Q: What is the target?

A: Bacterial aspartate 1-decarboxylase, the enzyme that converts aspartate to beta-alanine.

Q: Here is its sequence: MQIHLIKSKIHRVTVTGANLNYIGSITIDENLMDAANLVEGEKIQVVNNSNGERLETYAIPGERGSGEITLNGAAARKVSPGDILILMAYAIMTPEEAKTFQPKLVFPNEKNLLK

And here is the starting design, a 94-residue minibinder: LKRLFEEFLAFAKSAGYRPSTTFVEYSRRFGNGEELTEFQANSIAIRLDFLMARFFPERYGALQRELEARKFSSMREVVMFLADRLQEAIEASQ

Folding the sequences together gives this model.
Amino acid sequence: MQIHLIKSKIHRVTVTGANLNYIGSITIDENLMDAANLVEGEKIQVVNNSNGERLETYAIPGERGSGEITLNGAAARKVSPGDILILMAYAIMTPEEAKTFQPKLVFPNEKNLLK
Amino acid sequence: LKRLFEEFLAFAKSAGYRPSTTFVEYSRRFGNGEELTEFQANSIAIRLDFLMARFFPERYGALQRELEARKFSSMREVVMFLADRLQEAIEASQ
């Protein structure tokens, strides 16, 4: 039996851009991705605290230190610059593996930078 | 193609932009003639778009209108279109 556990969370980041013209994805400052143990292409659950929208997309690394949080493709219709998001990823594991698993939780500052 | 994408990476660095690890990797593979997945090409396209938006904002509105109007059959075509426009912008700025 395998279960889904949260493995990564980036808590309360501000949307810096929205771009309709590309395949759906979220661009995230690579420093935040590293801190949250996220890799390019990883499935990201996005919760928009500002409007209540929820969506799933995949991660693309952006410039380190930029604080970039950009929604690309159709996901861009569900955000506006300035919106506050929670970004999460889940891992599949056995309950036994879950007992020692430690998720990476990241709490950036108001500029989307590591504290 | 290789020289063109190396020029984009050099331009980004000279302008104070620190390219992401995957932008560097995929640009070099693409420039060497490797066939990338649609996902990987999309990643390049988005980073080229970012360079236009960040460093050539006066051209970015026209770029968005062209992207919206054109029919592309693959993300490779989108990458080549963006590369052409970014090359023009960089050359005009020098």

Where does it sit?

A: Across target strands carrying Tyr58 and Ile60, a loop bearing Tyr22 and Ile23, and acidic residues including Glu30, Glu40, Glu63 and Glu68. All structures and effects on binding here are a model's predictions, not measurements.

Q: The first trial mutates the binder with D49F. Is predicted binding stronger or weaker?

A: Much weaker. Asp49, in binder helix 3, hydrogen-bonds to target Asn19 and Tyr22 and rests against that tyrosine. Phenylalanine cannot make those bonds and needs more room, which may be why the variant has no reliable placement.

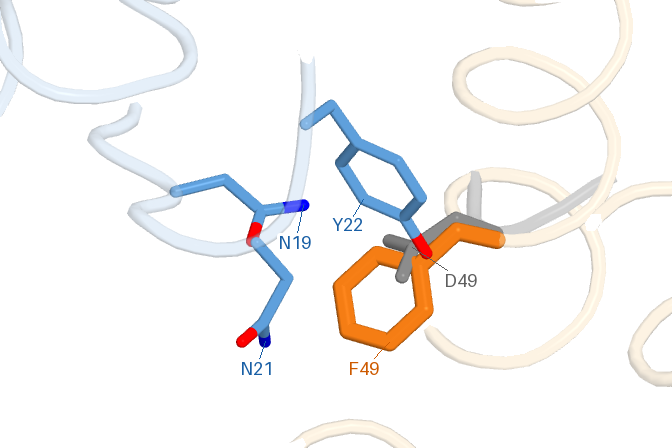
D49F overlaid on the earlier pose, with the old side chain gray, the new one orange, and target Asn19, Asn21 and Tyr22 blue. Here and below, any dashes link polar atoms that lie close in one sampled model; the description keeps to bonds found in a majority of the models.

Q: Is L67M bad news for predicted binding?

A: Neither good nor bad. Leu67, in binder helix 4, only grazes target Asn21 and Tyr22. Flexible methionine settles against Tyr22, and binder Tyr17 picks up target Ser66, without evident benefit.

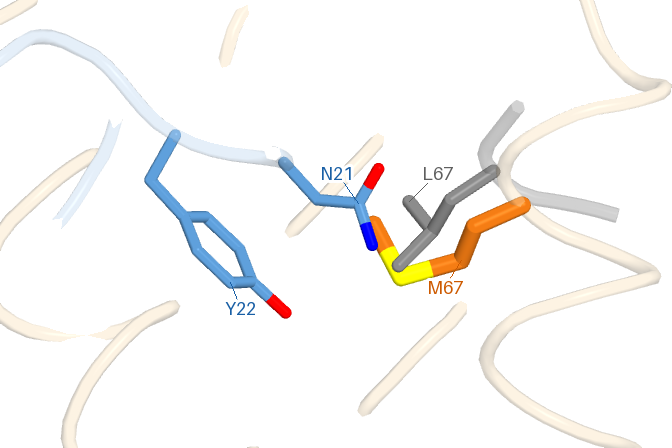
L67M beside target Asn21 and Tyr22.

Q: Would you class Y26H/E38V as affinity-enhancing, affinity-reducing or neutral?

A: Neutral, by prediction. In binder helix 2, histidine preserves tyrosine's hydrogen bond and packing with target Glu40, suggesting either polar ring serves. Binder position 38 just brushes target Ile23, whether glutamate or valine.

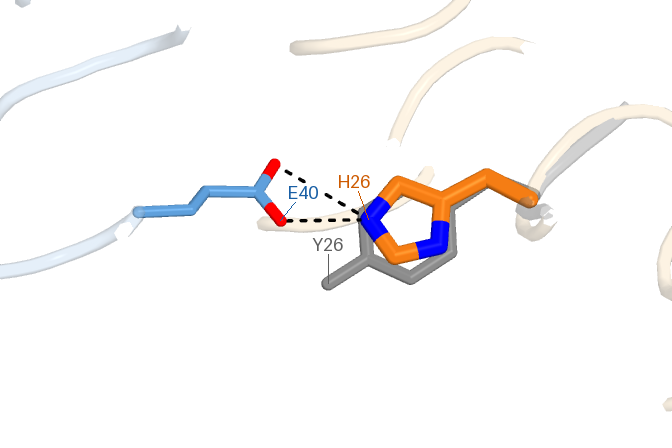
Y26H beside target Glu40.

Q: What is the impact of F39Y/N42T?

A: Predicted binding strength decreases. In binder helix 3, Phe39 lies against target Glu40, Gly41 and Tyr58, while Asn42 hydrogen-bonds to the backbone of target Ile23. The variant's pose is uncertain. The added hydroxyl may fit poorly, or threonine may fall short of that backbone.

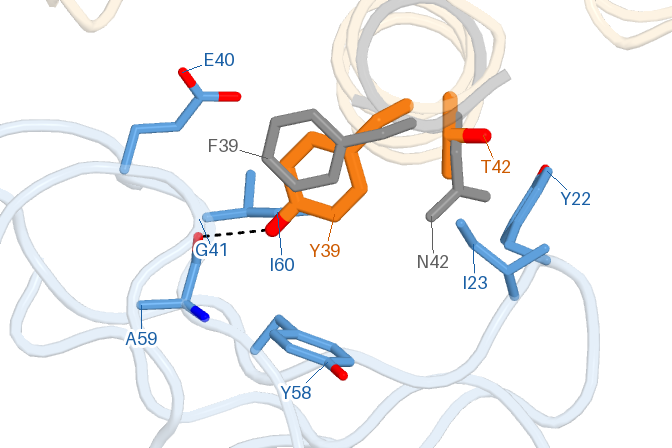
F39Y/N42T with target Ile23, Glu40, Gly41 and Tyr58.

Q: How does L67F stack up against the running best?

A: Roughly level in predicted binding. The ring packs against target Asn21 and Tyr22, and binder Tyr60 gains a hydrogen bond to target Asn19. As with methionine, extra contact brings no clear advantage, so the starting design stays.

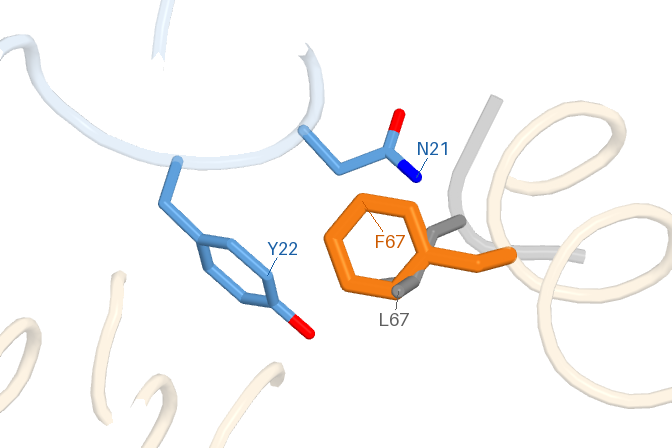
L67F beside target Asn21 and Tyr22.

Q: Would G16K/N42W/E68T make a stronger or weaker binder?

A: A much weaker one is predicted. The binder's loop residue Gly16 and helix 4 residue Glu68 hardly reach target Glu63 and Asn21, respectively. Replacing binder Asn42 with bulky tryptophan against target Ile23 is the likelier culprit, but the mutations come together and no dependable pose emerges.

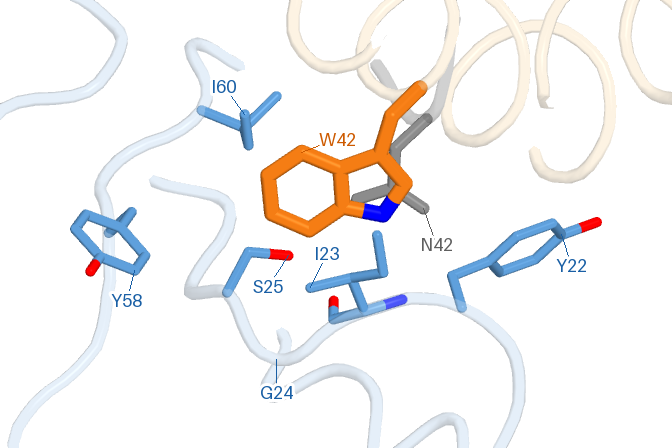
N42W with target Tyr22, Ile23, Ser25 and Tyr58.

Q: Is S43F/A45V bad news?

A: Yes, predicted binding falls. In binder helix 3, Ser43 sits against target Ile60 and Ala45 against target Tyr22. Larger side chains may hold the helix off the surface, though the variant cannot be placed well enough to tell.

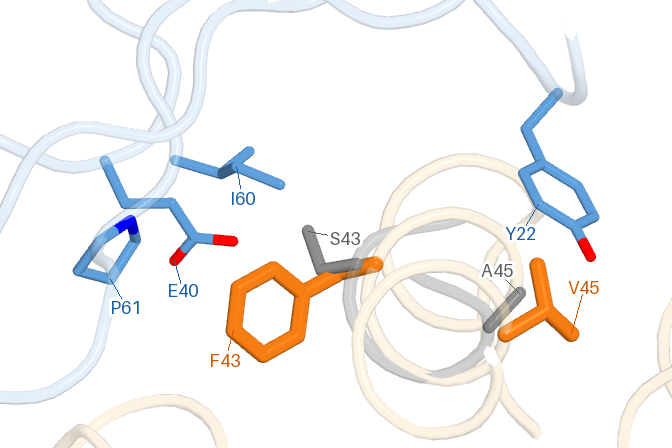
S43F/A45V with target Tyr22, Glu40, Ile60 and Pro61.

Q: How would you classify S20N/S43W?

A: As strongly affinity-reducing in the model. Binder Ser20, in a loop, hydrogen-bonds to the backbone of target Pro61. Asparagine may be too long for that bond, and tryptophan may crowd target Ile60. With no trustworthy pose, both remain guesses.

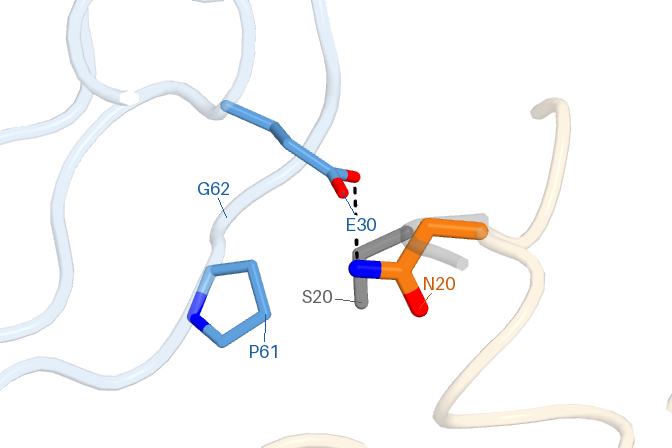
S20N with target Glu30, Pro61 and Gly62.

Q: What does T22S/F50H do to binding strength?

A: It is predicted to increase, and this becomes the running best. In binder helix 2, serine touches target Glu40 and Pro61 more lightly than threonine. In helix 3, Phe50 lies on target Glu68, whereas His50 lies on target Glu63. Binder Arg54 gains a salt bridge to that Glu63, and binder Tyr60 a hydrogen bond to target Asn19. A polar ring plausibly suits this acidic patch, but neither mutation is tested alone.

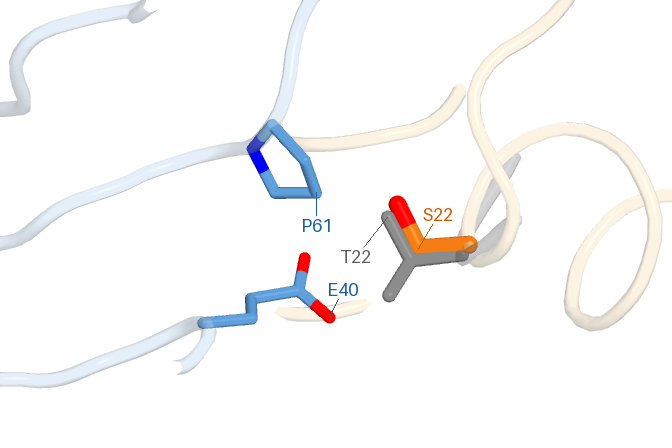
T22S beside target Glu40 and Pro61.

Q: How does A45R/R47E compare with the running best?

A: Far behind on predicted binding. Binder Arg47, in helix 3, forms a salt bridge with target Glu68, which glutamate would probably repel. Arginine at binder position 45 may also be too large beside target Tyr22. The variant finds no convincing pose.

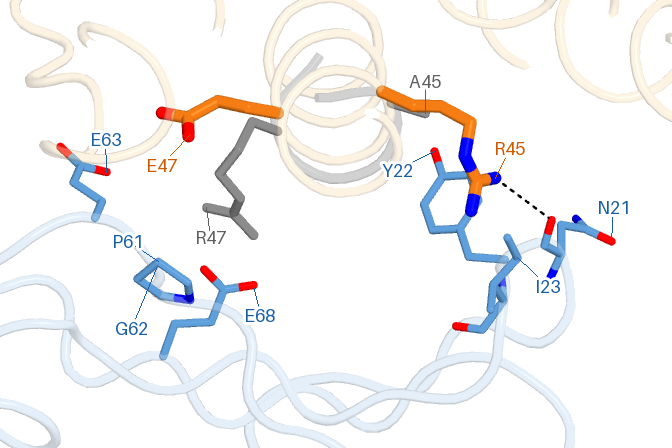
A45R/R47E with target Tyr22, Glu63 and Glu68.

Q: With N42T/A45V, is the binder stronger or weaker?

A: Much weaker, by prediction. These positions normally meet target Ile23 and Tyr22, and their new contacts are unclear. Both replacements branch near the backbone, which helices tend to disfavor. Each also appears in an earlier losing pair, but never alone.

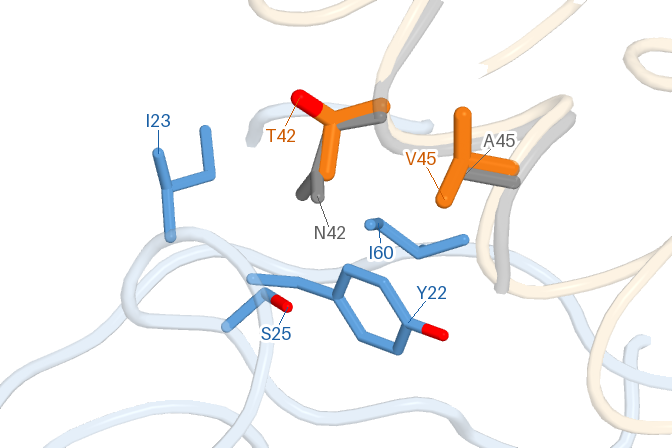
N42T/A45V with target Tyr22, Ile23, Ser25 and Ile60.

Q: Is A45I/R54P bad news for binding?

A: Yes, a large loss is predicted. Isoleucine adds bulk where alanine meets target Tyr22, while proline cannot keep the salt bridge to target Glu63 and may distort binder helix 3. Either could explain the lack of a reliable pose.

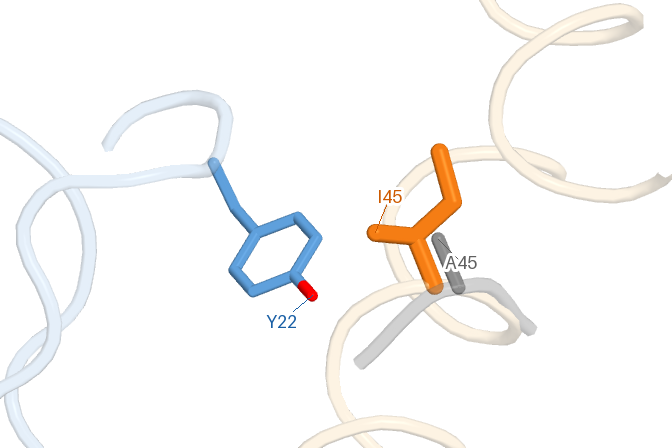
A45I overlaid on the earlier pose, beside target Tyr22.

Q: Is R18Q/H50K affinity-enhancing, affinity-reducing or neutral?

A: Affinity-reducing, as modelled. In the binder's loop, Gln18 keeps the backbone hydrogen bond to target Glu63 but loses arginine's packing and backbone bond with target Arg64. Binder Lys50 trades histidine's contact with target Glu63 for a salt bridge to target Glu68. That bridge apparently does not offset the losses.

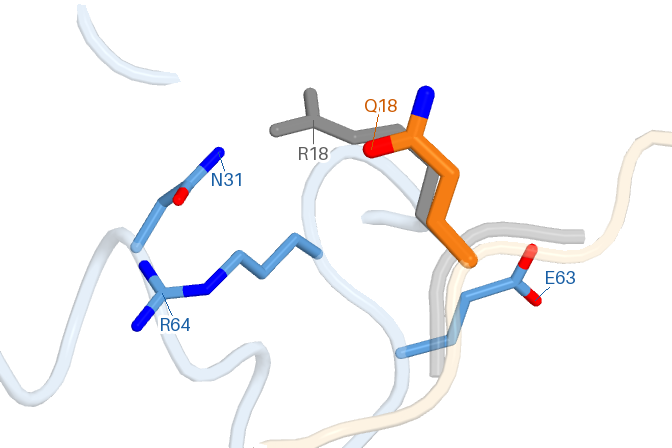
R18Q with target Asn31, Glu63 and Arg64.

Q: What is the impact of T21Y/I46V/R47K?

A: Predicted binding strength is about unchanged, so the set is not kept. Binder Tyr21, in helix 2, retains the backbone hydrogen bond to target Glu30 but loses threonine's side-chain bond. Binder Val46, in helix 3, stays on target Tyr22 and exchanges target Asn72 for Ile60. Binder Lys47 bridges to target Glu40 instead of Glu68 and hydrogen-bonds to the backbone of target Pro61.

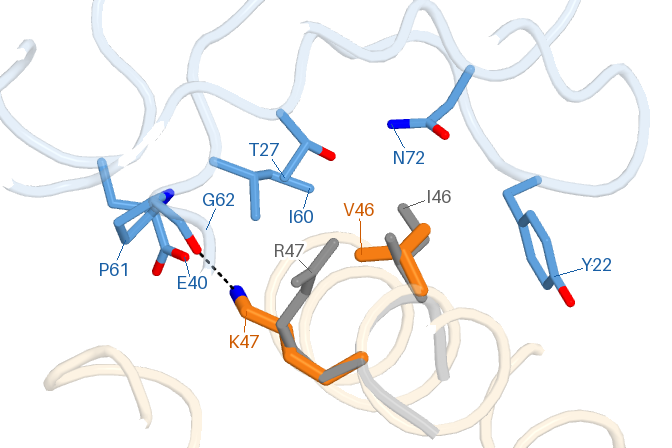
I46V/R47K with target Tyr22, Glu40, Ile60, Pro61 and Asn72.

Q: How does I46V alone stack up?

A: Ahead in predicted binding, making it the running best. Valine again packs against target Tyr22 and Ile60, and binder Val78 now reaches that tyrosine. One carbon less may let the helix seat more comfortably. The other mutations in the previous trial seem to cancel this gain.

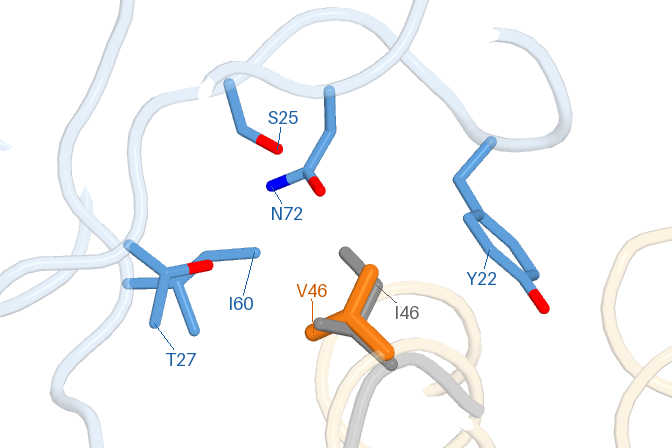
I46V with target Tyr22, Ile60 and Asn72.

Q: Would T21R/Y26H/Q64M bind more strongly or more weakly?

A: More strongly, by prediction, and all three are carried forward. Binder Arg21 keeps the backbone bond to target Glu30 and replaces threonine's side-chain bond with salt bridges to target Glu30 and Asp34. Binder His26 still holds target Glu40. In binder helix 4, Met64 gives up glutamine's hydrogen bond to target Asn21. Elsewhere, binder Ser20, Val46 and Leu67 gain packing, while Tyr60 and Val78 lose their added contacts. Charge pairing is the likeliest benefit, though it is not isolated.

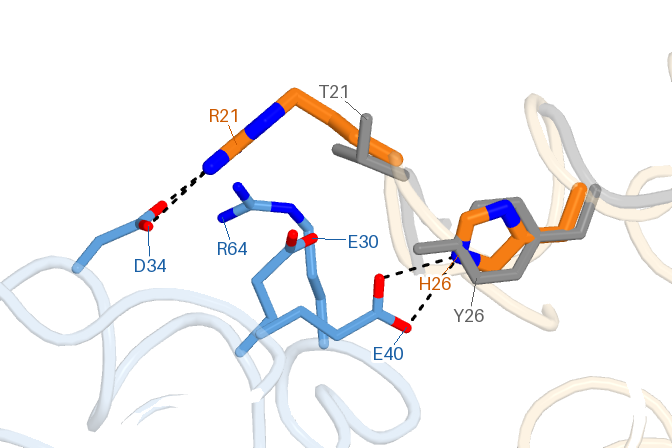
T21R/Y26H with target Glu30, Asp34 and Glu40.

Q: Is R47P/R54D bad news?

A: Yes, predicted binding drops sharply. The binder's salt bridges to target Glu68 and Glu63 vanish, and neither new residue keeps a lasting contact. Binder Asn42 gains a hydrogen bond to target Ser25, but binder Ser20 loses its bond to target Pro61, and binder Val46 leaves target Ile60. Proline probably disturbs helix 3, while aspartate faces like charge.

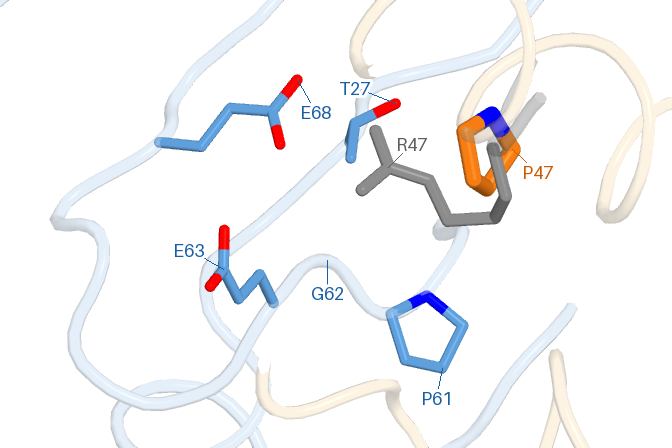
R47P with target Pro61, Glu63 and Glu68.

Q: Which design is best overall?

A: The one carrying T21R/T22S/Y26H/I46V/F50H/Q64M, predicted to bind far better than the start, with a confidently modelled interface.

Its sequence is: LKRLFEEFLAFAKSAGYRPSRSFVEHSRRFGNGEELTEFQANSIAVRLDHLMARFFPERYGALMRELEARKFSSMREVVMFLADRLQEAIEASQ

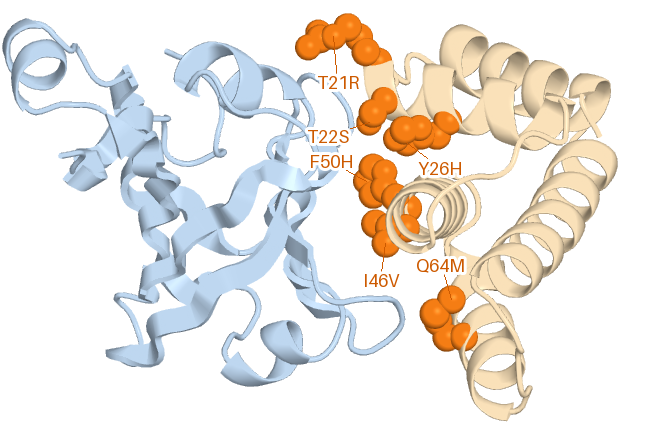
The final complex, with the target pale blue, the binder pale orange and side chains that differ from the start as orange spheres.

Q: What does this target want from a binder?

A: The predictions favor a closely fitting helix 3. That means binder Phe39 against target Tyr58 and Ile60, small Ser43 and Ala45, and valine rather than isoleucine at 46, against target Tyr22 and Ile60. Binder Asn42 and Asp49 supply hydrogen bonds, the former to the target's Ile23 backbone and the latter to its Asn19 and Tyr22.

Around the target's acidic residues, they favor positive or polar partners: binder Arg21 for target Glu30 and Asp34, Arg47 for target Glu68, His50 and Arg54 for target Glu63, and Ser22 with histidine or tyrosine at 26 for target Glu40. The binder's Arg18 and Ser20 fasten its loop to the target backbone.

They disfavor phenylalanine at binder position 49. On the evidence of combined mutations, they also disfavor bulk at 43 or 45, replacing Asn42, and acids or proline at 47 or 54. Extra packing at 67 brings no predicted gain.